Engineer: The target is a PIN domain nuclease from a Granulicella toxin-antitoxin system: MKLLLDSNVLYWSVFDREKLTAKVRELLEADQNELFVSRASLWELSAKASRGGLAMPDSSIRFLLGRVEEIGITTLPIEMSYILKSETLPYHHSDPFDRLIVAQALEEGLTILTSDSDIPRYDAPVIWR
The starting antibody Fv is: VH: QVQLVQSGAEVKKPGSSVKVSCKASGYNSPIPGIHWVRQAPGQGLEWMGVIYASYGRTDYNQRFKGRVTITADESTSTAYMELSSLRSEDTAVYYCARYSRRGVPFAYWGQGTLVTVSS VL: DIVMTQTPLSLSVTPGQPASISCRSSRSLQFSPTTNFLHWYLQKPGQSPQLLIYKASNRFIGVPDRFSGSGSGTDFTLKISRVEAEDVGVYYCSQDYTARRTFGQGTKLEIK

Structure prediction before any mutation:
């Protein structure tokens, strides 16, 4: 499967795996799955870390980027097509990071790993349980 | 099975350079970061640096900065560590090591490469 | 740099008896309530290091259950409930809380 981790799932997969469901942990550990994270999610985490609102070693996503590579997660660039796609999504919530991630998953054929209650309202496939 | 296979032992003169290779096999995806750790005779373990080949990025232990260069060739799944301006204190076993796919630290180690620096 | 200090540096144990090794870090390695970036390795004579315990308390695959890790923050302990002859070697704690990884000085475990 091609799996797109949202920012919380990425953070928990690196730092606090007890917050993941058993299903998500199983999917992350299966070698046949391809793991992805959006640079939008990395930007969101960077912004939170720089404000002091998120614990991060060295207060920098530089550490996180090393861990992303070490655990086999591919970072995906933000393409203009995702931004344009996000404009056409139904307005289920206002979070621009979540809307961009949904657009990216639709364009790239990815399944989103997320605990968010609003993301499942879009057409992109979602797994939590 | 993940395997890290290193090049053979070397004997070098002071002031010269050595380049040790580490070939990774058993991966189903791009090679993850390859770390280098050395151990002088009768001494503990000392981290030297890492290459993250997919980012083209290296991090070095400041103690070795300027003398250590870590590179990788993704087409052959091989990482290299070059140590220049060798001194007798650089006599050590040099290991490559990596994390598991899910971030378990230094889950896999190469067999080690003895580098002897003598006049 | 995060300095890792092990005690004792040498340990001689009668087979079947317990052993305990302490590791202290110069800074907290606790990232979250459940995550400490502290790991334990064994280097048997003539071999490469091998992972025993990761993130303070998790046994790596194939590691016997007589090995256990505990602690948080700056103070960590590796315990062997019943030492066997195959347990001889040098034990290292290490941290990957920062980009620059560091190791303790090592604890040599001997039988007798």
Where do they meet?

Analyst: Mostly along the target helix spanning Arg62 to Ile71. Antibody residues are marked heavy or light and numbered sequentially along each chain; unmarked residues are the target's. Heavy His35, heavy Tyr52 and light Arg101 engage Glu70, light Asp96 pairs with Arg67, and light Phe31 and Phe37 lie against Phe15. Every structure and outcome here is a model's prediction, not a laboratory measurement.

Engineer: The first candidate has heavy p.Ala53Arg, heavy p.Arg101Asp and light p.Arg101Asn. What happens?

Analyst: The modelled interaction gets weaker. The heavy and light arginines at 101 give up their salt bridges to Asp31 and Glu70 respectively, and heavy 53 loses its backbone hydrogen bond to Glu69. Removing positive partners from an acidic surface probably hurts.

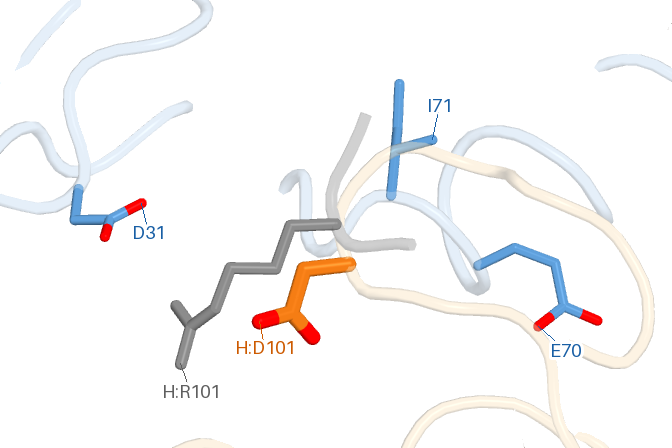
Heavy p.Arg101Asp near Asp31, Glu70 and Ile71, with the old side chain gray, the new one orange and target residues blue. Throughout, dashed lines are the polar contacts of just the one model drawn; the discussion ignores those that don't recur across predictions.

Engineer: What about heavy p.Arg57Met, heavy p.Gly103Ser and light p.Asp96Asn?

Analyst: They are predicted to be tolerated, leaving the starting design as the current lead. Heavy Met57 rests against Arg62 and Leu65, removing a positive charge beside Arg62, and heavy Ser103 makes a backbone hydrogen bond with Glu70. Light Asn96 loses the Arg67 salt bridge, so gains and losses may cancel.

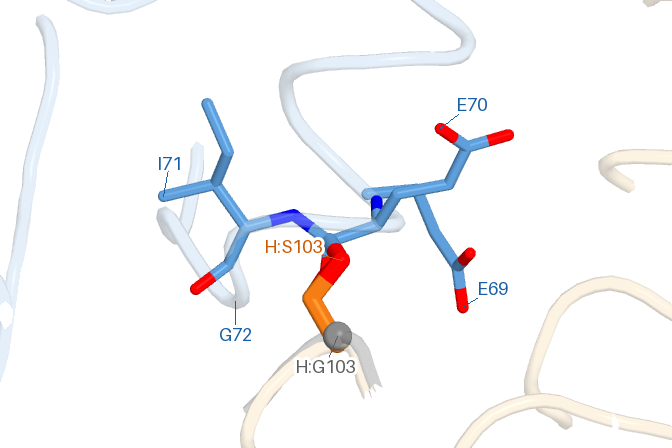
Heavy p.Gly103Ser beside Glu70 and Ile71, with the old binder laid onto the new pose.

Engineer: And heavy p.His35Tyr with heavy p.Arg101Phe?

Analyst: That candidate is far less likely to bind, by the model, which cannot place it reliably. The original residues hydrogen-bond to Glu70 and pair with Asp31; bulky, neutral rings may suit those carboxylates poorly.

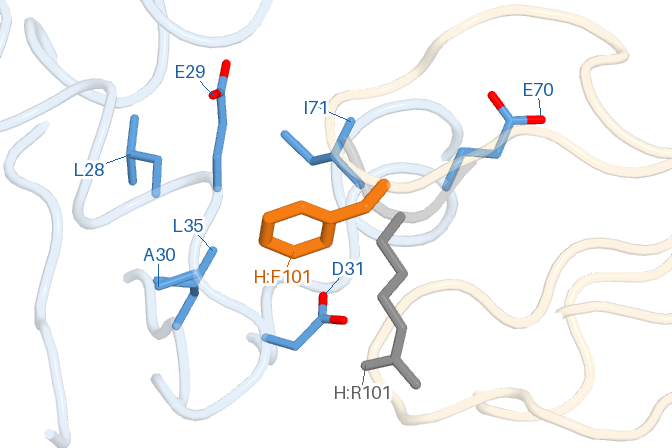
Heavy p.Arg101Phe near Asp31, Leu35 and Glu70, with the variant laid onto the earlier pose.

Engineer: How do heavy p.Gly33Asn and heavy p.Asp59Leu fare?

Analyst: Together they are predicted to impair binding. Heavy Asn33 sits closer against Glu69, while heavy Leu59 loses a faint contact with Arg62. Crowding or the lost charge might matter, but the contacts don't settle it.

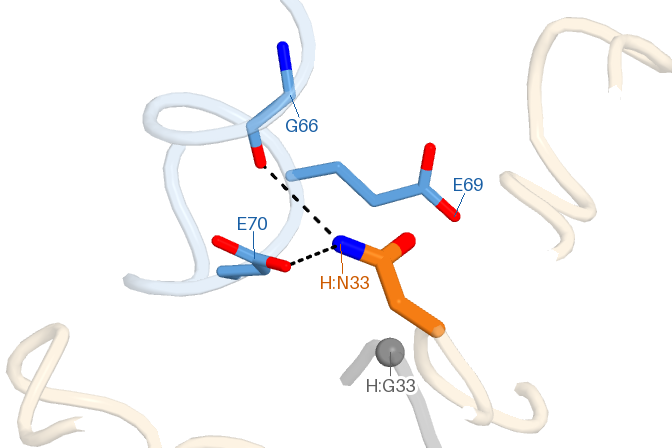
Heavy p.Gly33Asn near Gly66, Glu69 and Glu70.

Engineer: Next come heavy p.Pro32Val, heavy p.Gly103Glu and light p.Asp96Glu.

Analyst: Predicted binding stays about level. Heavy Val32 only grazes Glu69, as proline does. Heavy Glu103 gains a salt bridge to Arg67 but approaches the negative Glu70, which may offset it. Light Glu96 keeps the Arg67 bridge without the backbone hydrogen bond.

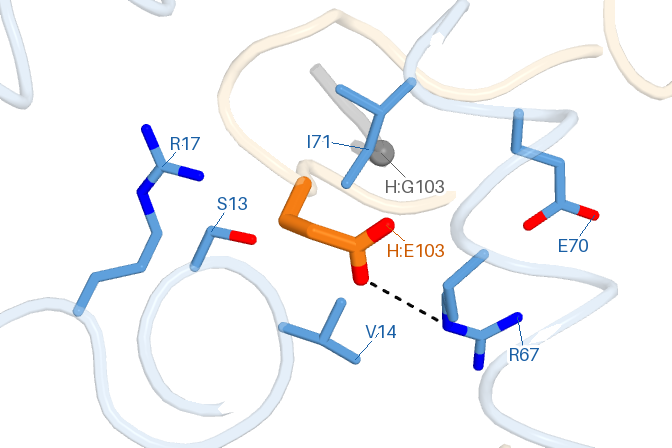
Heavy p.Gly103Glu among Val14, Arg67, Glu70 and Ile71.

Engineer: What of light p.Thr34Phe, p.Asp96Asn and p.Tyr97Lys?

Analyst: They are predicted to be severely damaging, and no trustworthy pose emerges. Light Asn96 appears in an earlier tolerated candidate, so it is unlikely to be the whole cause. A large ring by Glu18, or a lysine near Pro57, Phe63 and the positive Arg67, could contribute.

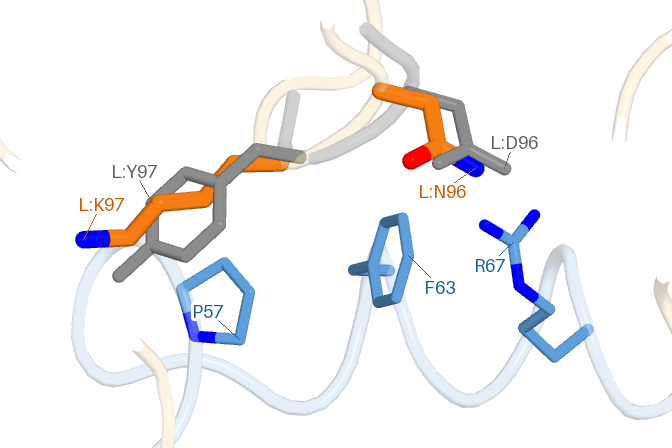
Light p.Asp96Asn and p.Tyr97Lys near Pro57, Phe63 and Arg67.

Engineer: Suppose we take heavy p.Tyr55Ser, heavy p.Tyr99Glu and light p.Thr34Ile.

Analyst: That candidate is predicted to bind more weakly. Heavy Ser55 hydrogen-bonds to Glu69 but gives up the ring's contact with Thr75. Heavy Glu99 pairs with Arg67 while placing negative charge beside Glu70, and light Ile34 only brushes Glu18. The new polar bonds apparently fail to repay these costs.

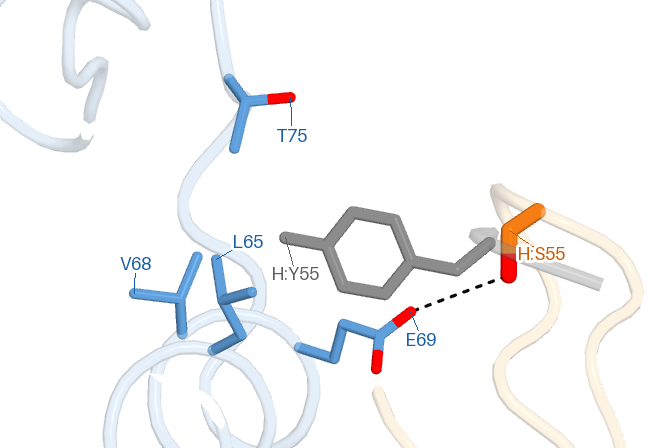
Heavy p.Tyr55Ser near Leu65, Val68, Glu69 and Thr75.

Engineer: And heavy p.Arg57Asp, p.Tyr99Arg and p.Arg101Leu?

Analyst: The modelled interaction gets much weaker, with no dependable placement. Aspartate near Arg62 and arginine near Glu70 look complementary, but heavy 99 also neighbours Arg67, and leucine at heavy 101 cannot form the Asp31 salt bridge. The blame cannot be divided.

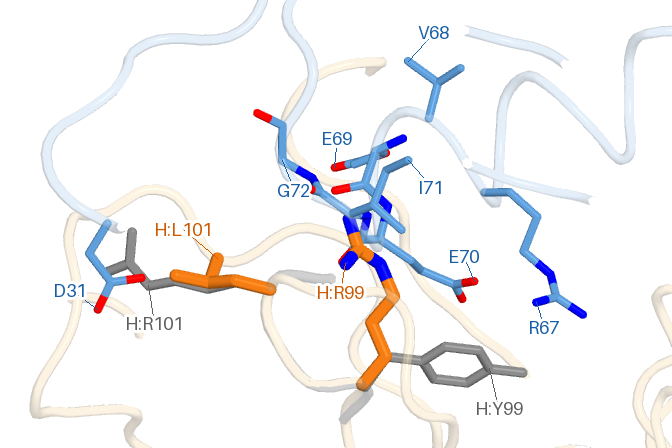
Heavy p.Arg101Leu and p.Tyr99Arg near Asp31, Arg67 and Glu70, with the variant laid onto the earlier pose.

Engineer: What does heavy p.Tyr99His do alongside light p.Phe37Gln?

Analyst: By the model, the antibody becomes less likely to bind. Heavy His99 adds a hydrogen bond to Glu70, but light Gln37 leaves Phe15 and scarcely reaches Phe63. That aromatic cluster plausibly matters more than the added bond.

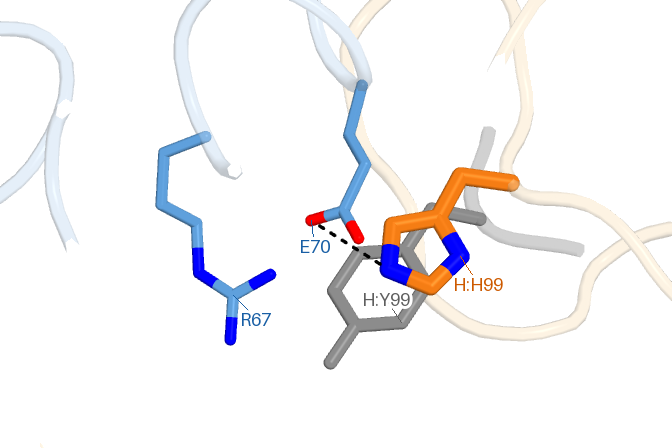
Heavy p.Tyr99His beside Arg67 and Glu70.

Engineer: Consider heavy p.Pro32Arg with light p.Arg101Tyr.

Analyst: The pair is predicted to be tolerated, without a clear gain. Heavy Arg32 reaches Glu69 and Gly72. Light Tyr101 forfeits the Glu70 salt bridge but replaces a repulsive approach to Arg67 with a hydrogen bond, perhaps an even trade.

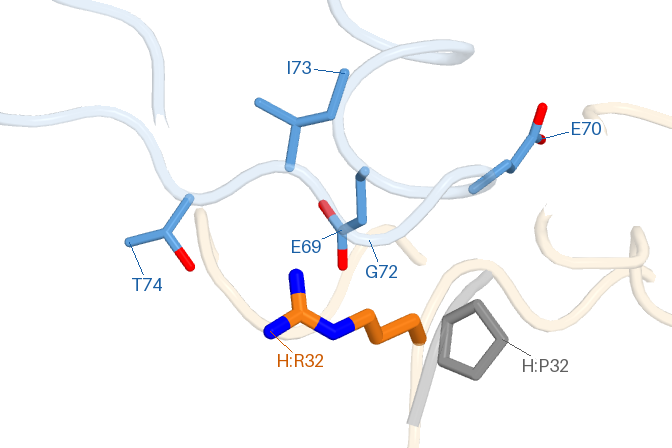
Heavy p.Pro32Arg near Glu69, Glu70 and Gly72.

Engineer: How about heavy p.Tyr52Glu and p.Arg101Ile?

Analyst: They are predicted to impair binding greatly, leaving the pose uncertain. Heavy Tyr52 covers Gly66, Glu69 and Glu70, where another glutamate would probably be repelled. Isoleucine at heavy 101 also removes the charge that pairs with Asp31.

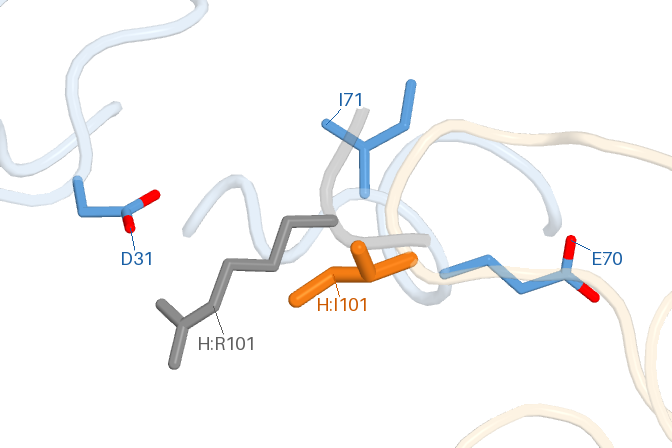
Heavy p.Arg101Ile near Asp31, Glu70 and Ile71.

Engineer: And heavy p.Gly33Asp with p.Tyr99Phe?

Analyst: Weaker binding is predicted. Heavy Phe99 still touches Glu70 and adds contact with Arg67, but heavy Asp33 presses a negative charge against Glu70. Repulsion is a plausible cause, though the missing tyrosine hydroxyl could also count.

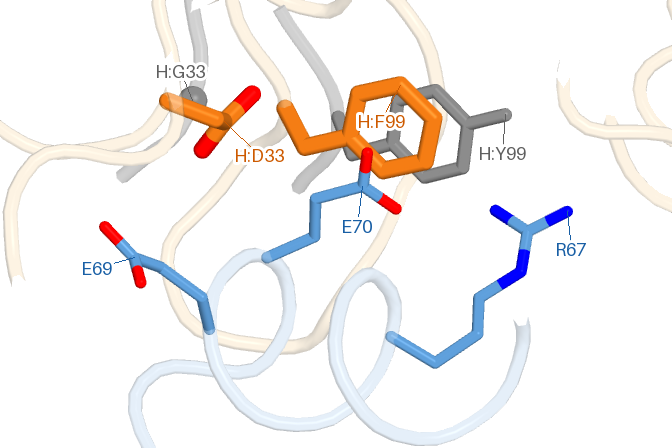
Heavy p.Tyr99Phe and p.Gly33Asp near Arg67, Glu69 and Glu70.

Engineer: What happens with heavy p.Gly33Ala, heavy p.Arg57Leu and light p.Thr35Asn?

Analyst: This candidate is predicted to bind more tightly and becomes the current lead. Heavy Ala33 settles against Glu69 and Glu70, forming a backbone hydrogen bond with Glu69; a methyl may fit where asparagine and aspartate are too large or polar. Heavy Leu57 drops arginine's bond to the Arg62 backbone but removes the charge repulsion, and heavy Thr58 now hydrogen-bonds to Arg62. Light Asn35 preserves the bond to the Phe15 backbone. No change can be credited alone.

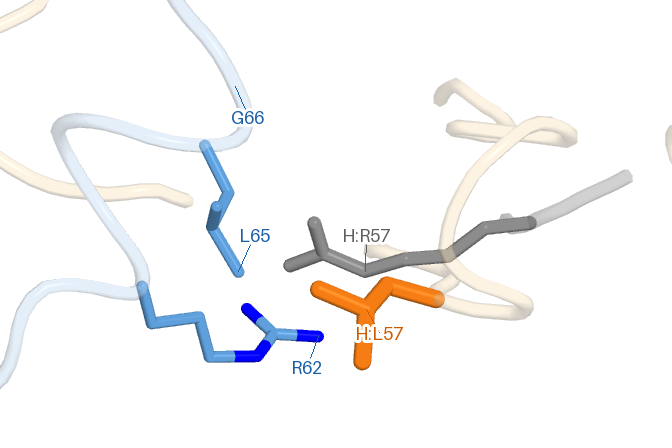
Heavy p.Arg57Leu near Arg62, Leu65 and Gly66.

Engineer: On that background, what about heavy p.Ala53Ser and p.Tyr55Phe?

Analyst: The pair is predicted to be advantageous and joins the current lead. Heavy Ser53 retains the backbone bond to Glu69. Heavy Phe55 loses a hydrogen bond to Thr75, but its contacts spread from Leu65 and Thr75 to Leu42 and Val68, a greasy patch that probably suits a nonpolar ring. Heavy Ser54 also gains a backbone hydrogen bond to Arg39.

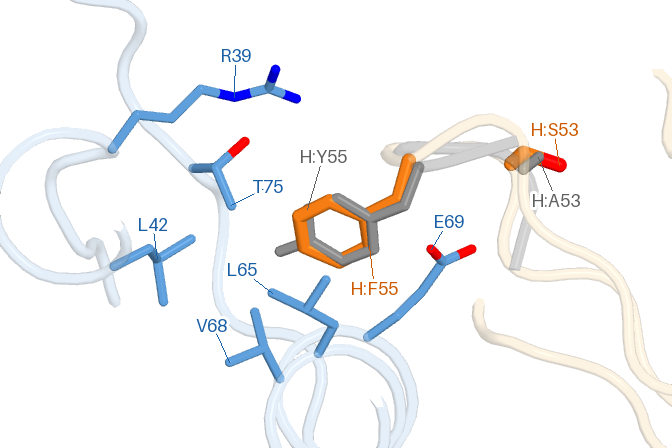
Heavy p.Tyr55Phe and p.Ala53Ser near Leu42, Leu65, Val68, Glu69 and Thr75.

Engineer: Then heavy p.Tyr99Phe, heavy p.Phe106Pro and light p.Phe37Tyr?

Analyst: Against the current lead, the modelled interaction gets far weaker. Heavy Phe99 keeps its contacts, while light Tyr37 trades Phe15 and Phe63 for a hydrogen bond to the Val14 backbone. Heavy 106 has no lasting target contact either way, but proline might distort CDR-H3.

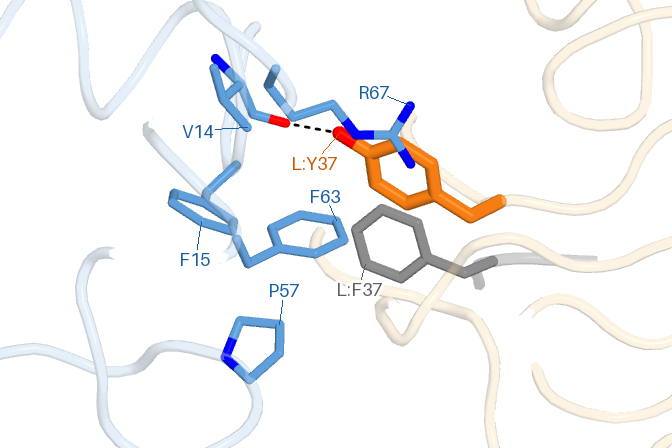
Light p.Phe37Tyr among Val14, Phe15 and Phe63.

Engineer: Which design comes out best overall?

Analyst: The one carrying heavy p.Gly33Ala, p.Ala53Ser, p.Tyr55Phe and p.Arg57Leu with light p.Thr35Asn. It is predicted to bind far more tightly than the start, with a confidently modelled interface: VH: QVQLVQSGAEVKKPGSSVKVSCKASGYNSPIPAIHWVRQAPGQGLEWMGVIYSSFGLTDYNQRFKGRVTITADESTSTAYMELSSLRSEDTAVYYCARYSRRGVPFAYWGQGTLVTVSS VL: DIVMTQTPLSLSVTPGQPASISCRSSRSLQFSPTNNFLHWYLQKPGQSPQLLIYKASNRFIGVPDRFSGSGSGTDFTLKISRVEAEDVGVYYCSQDYTARRTFGQGTKLEIK

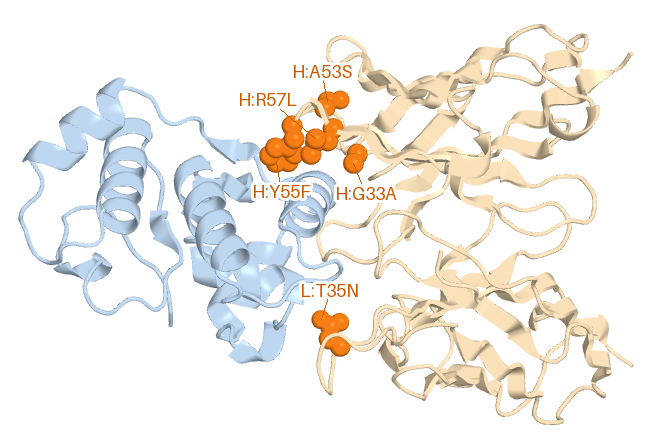
The final complex, with the target pale blue, the binder pale orange and side chains that differ from the start as orange spheres.

Engineer: So what does this target want from a binder?

Analyst: The predictions favor hydrogen-bond donors around Glu70, namely heavy His35 and Tyr52, with heavy Tyr99 alongside and a small alanine at heavy 33. They favor phenylalanine at heavy 55 for the Leu42, Leu65 and Val68 patch, and at light 31 and 37 around Phe15. Beside Arg62 they favor a neutral, nonpolar heavy 57, and near Asp31 an arginine at heavy 101. Light Asp96 and Arg101 supply salt bridges to Arg67 and Glu70, though some replacements are tolerated.

They argue against acids at heavy 33, 52 or 99, polar groups at light 37, and removing heavy Arg101. Since every candidate combines changes, these preferences remain inferences.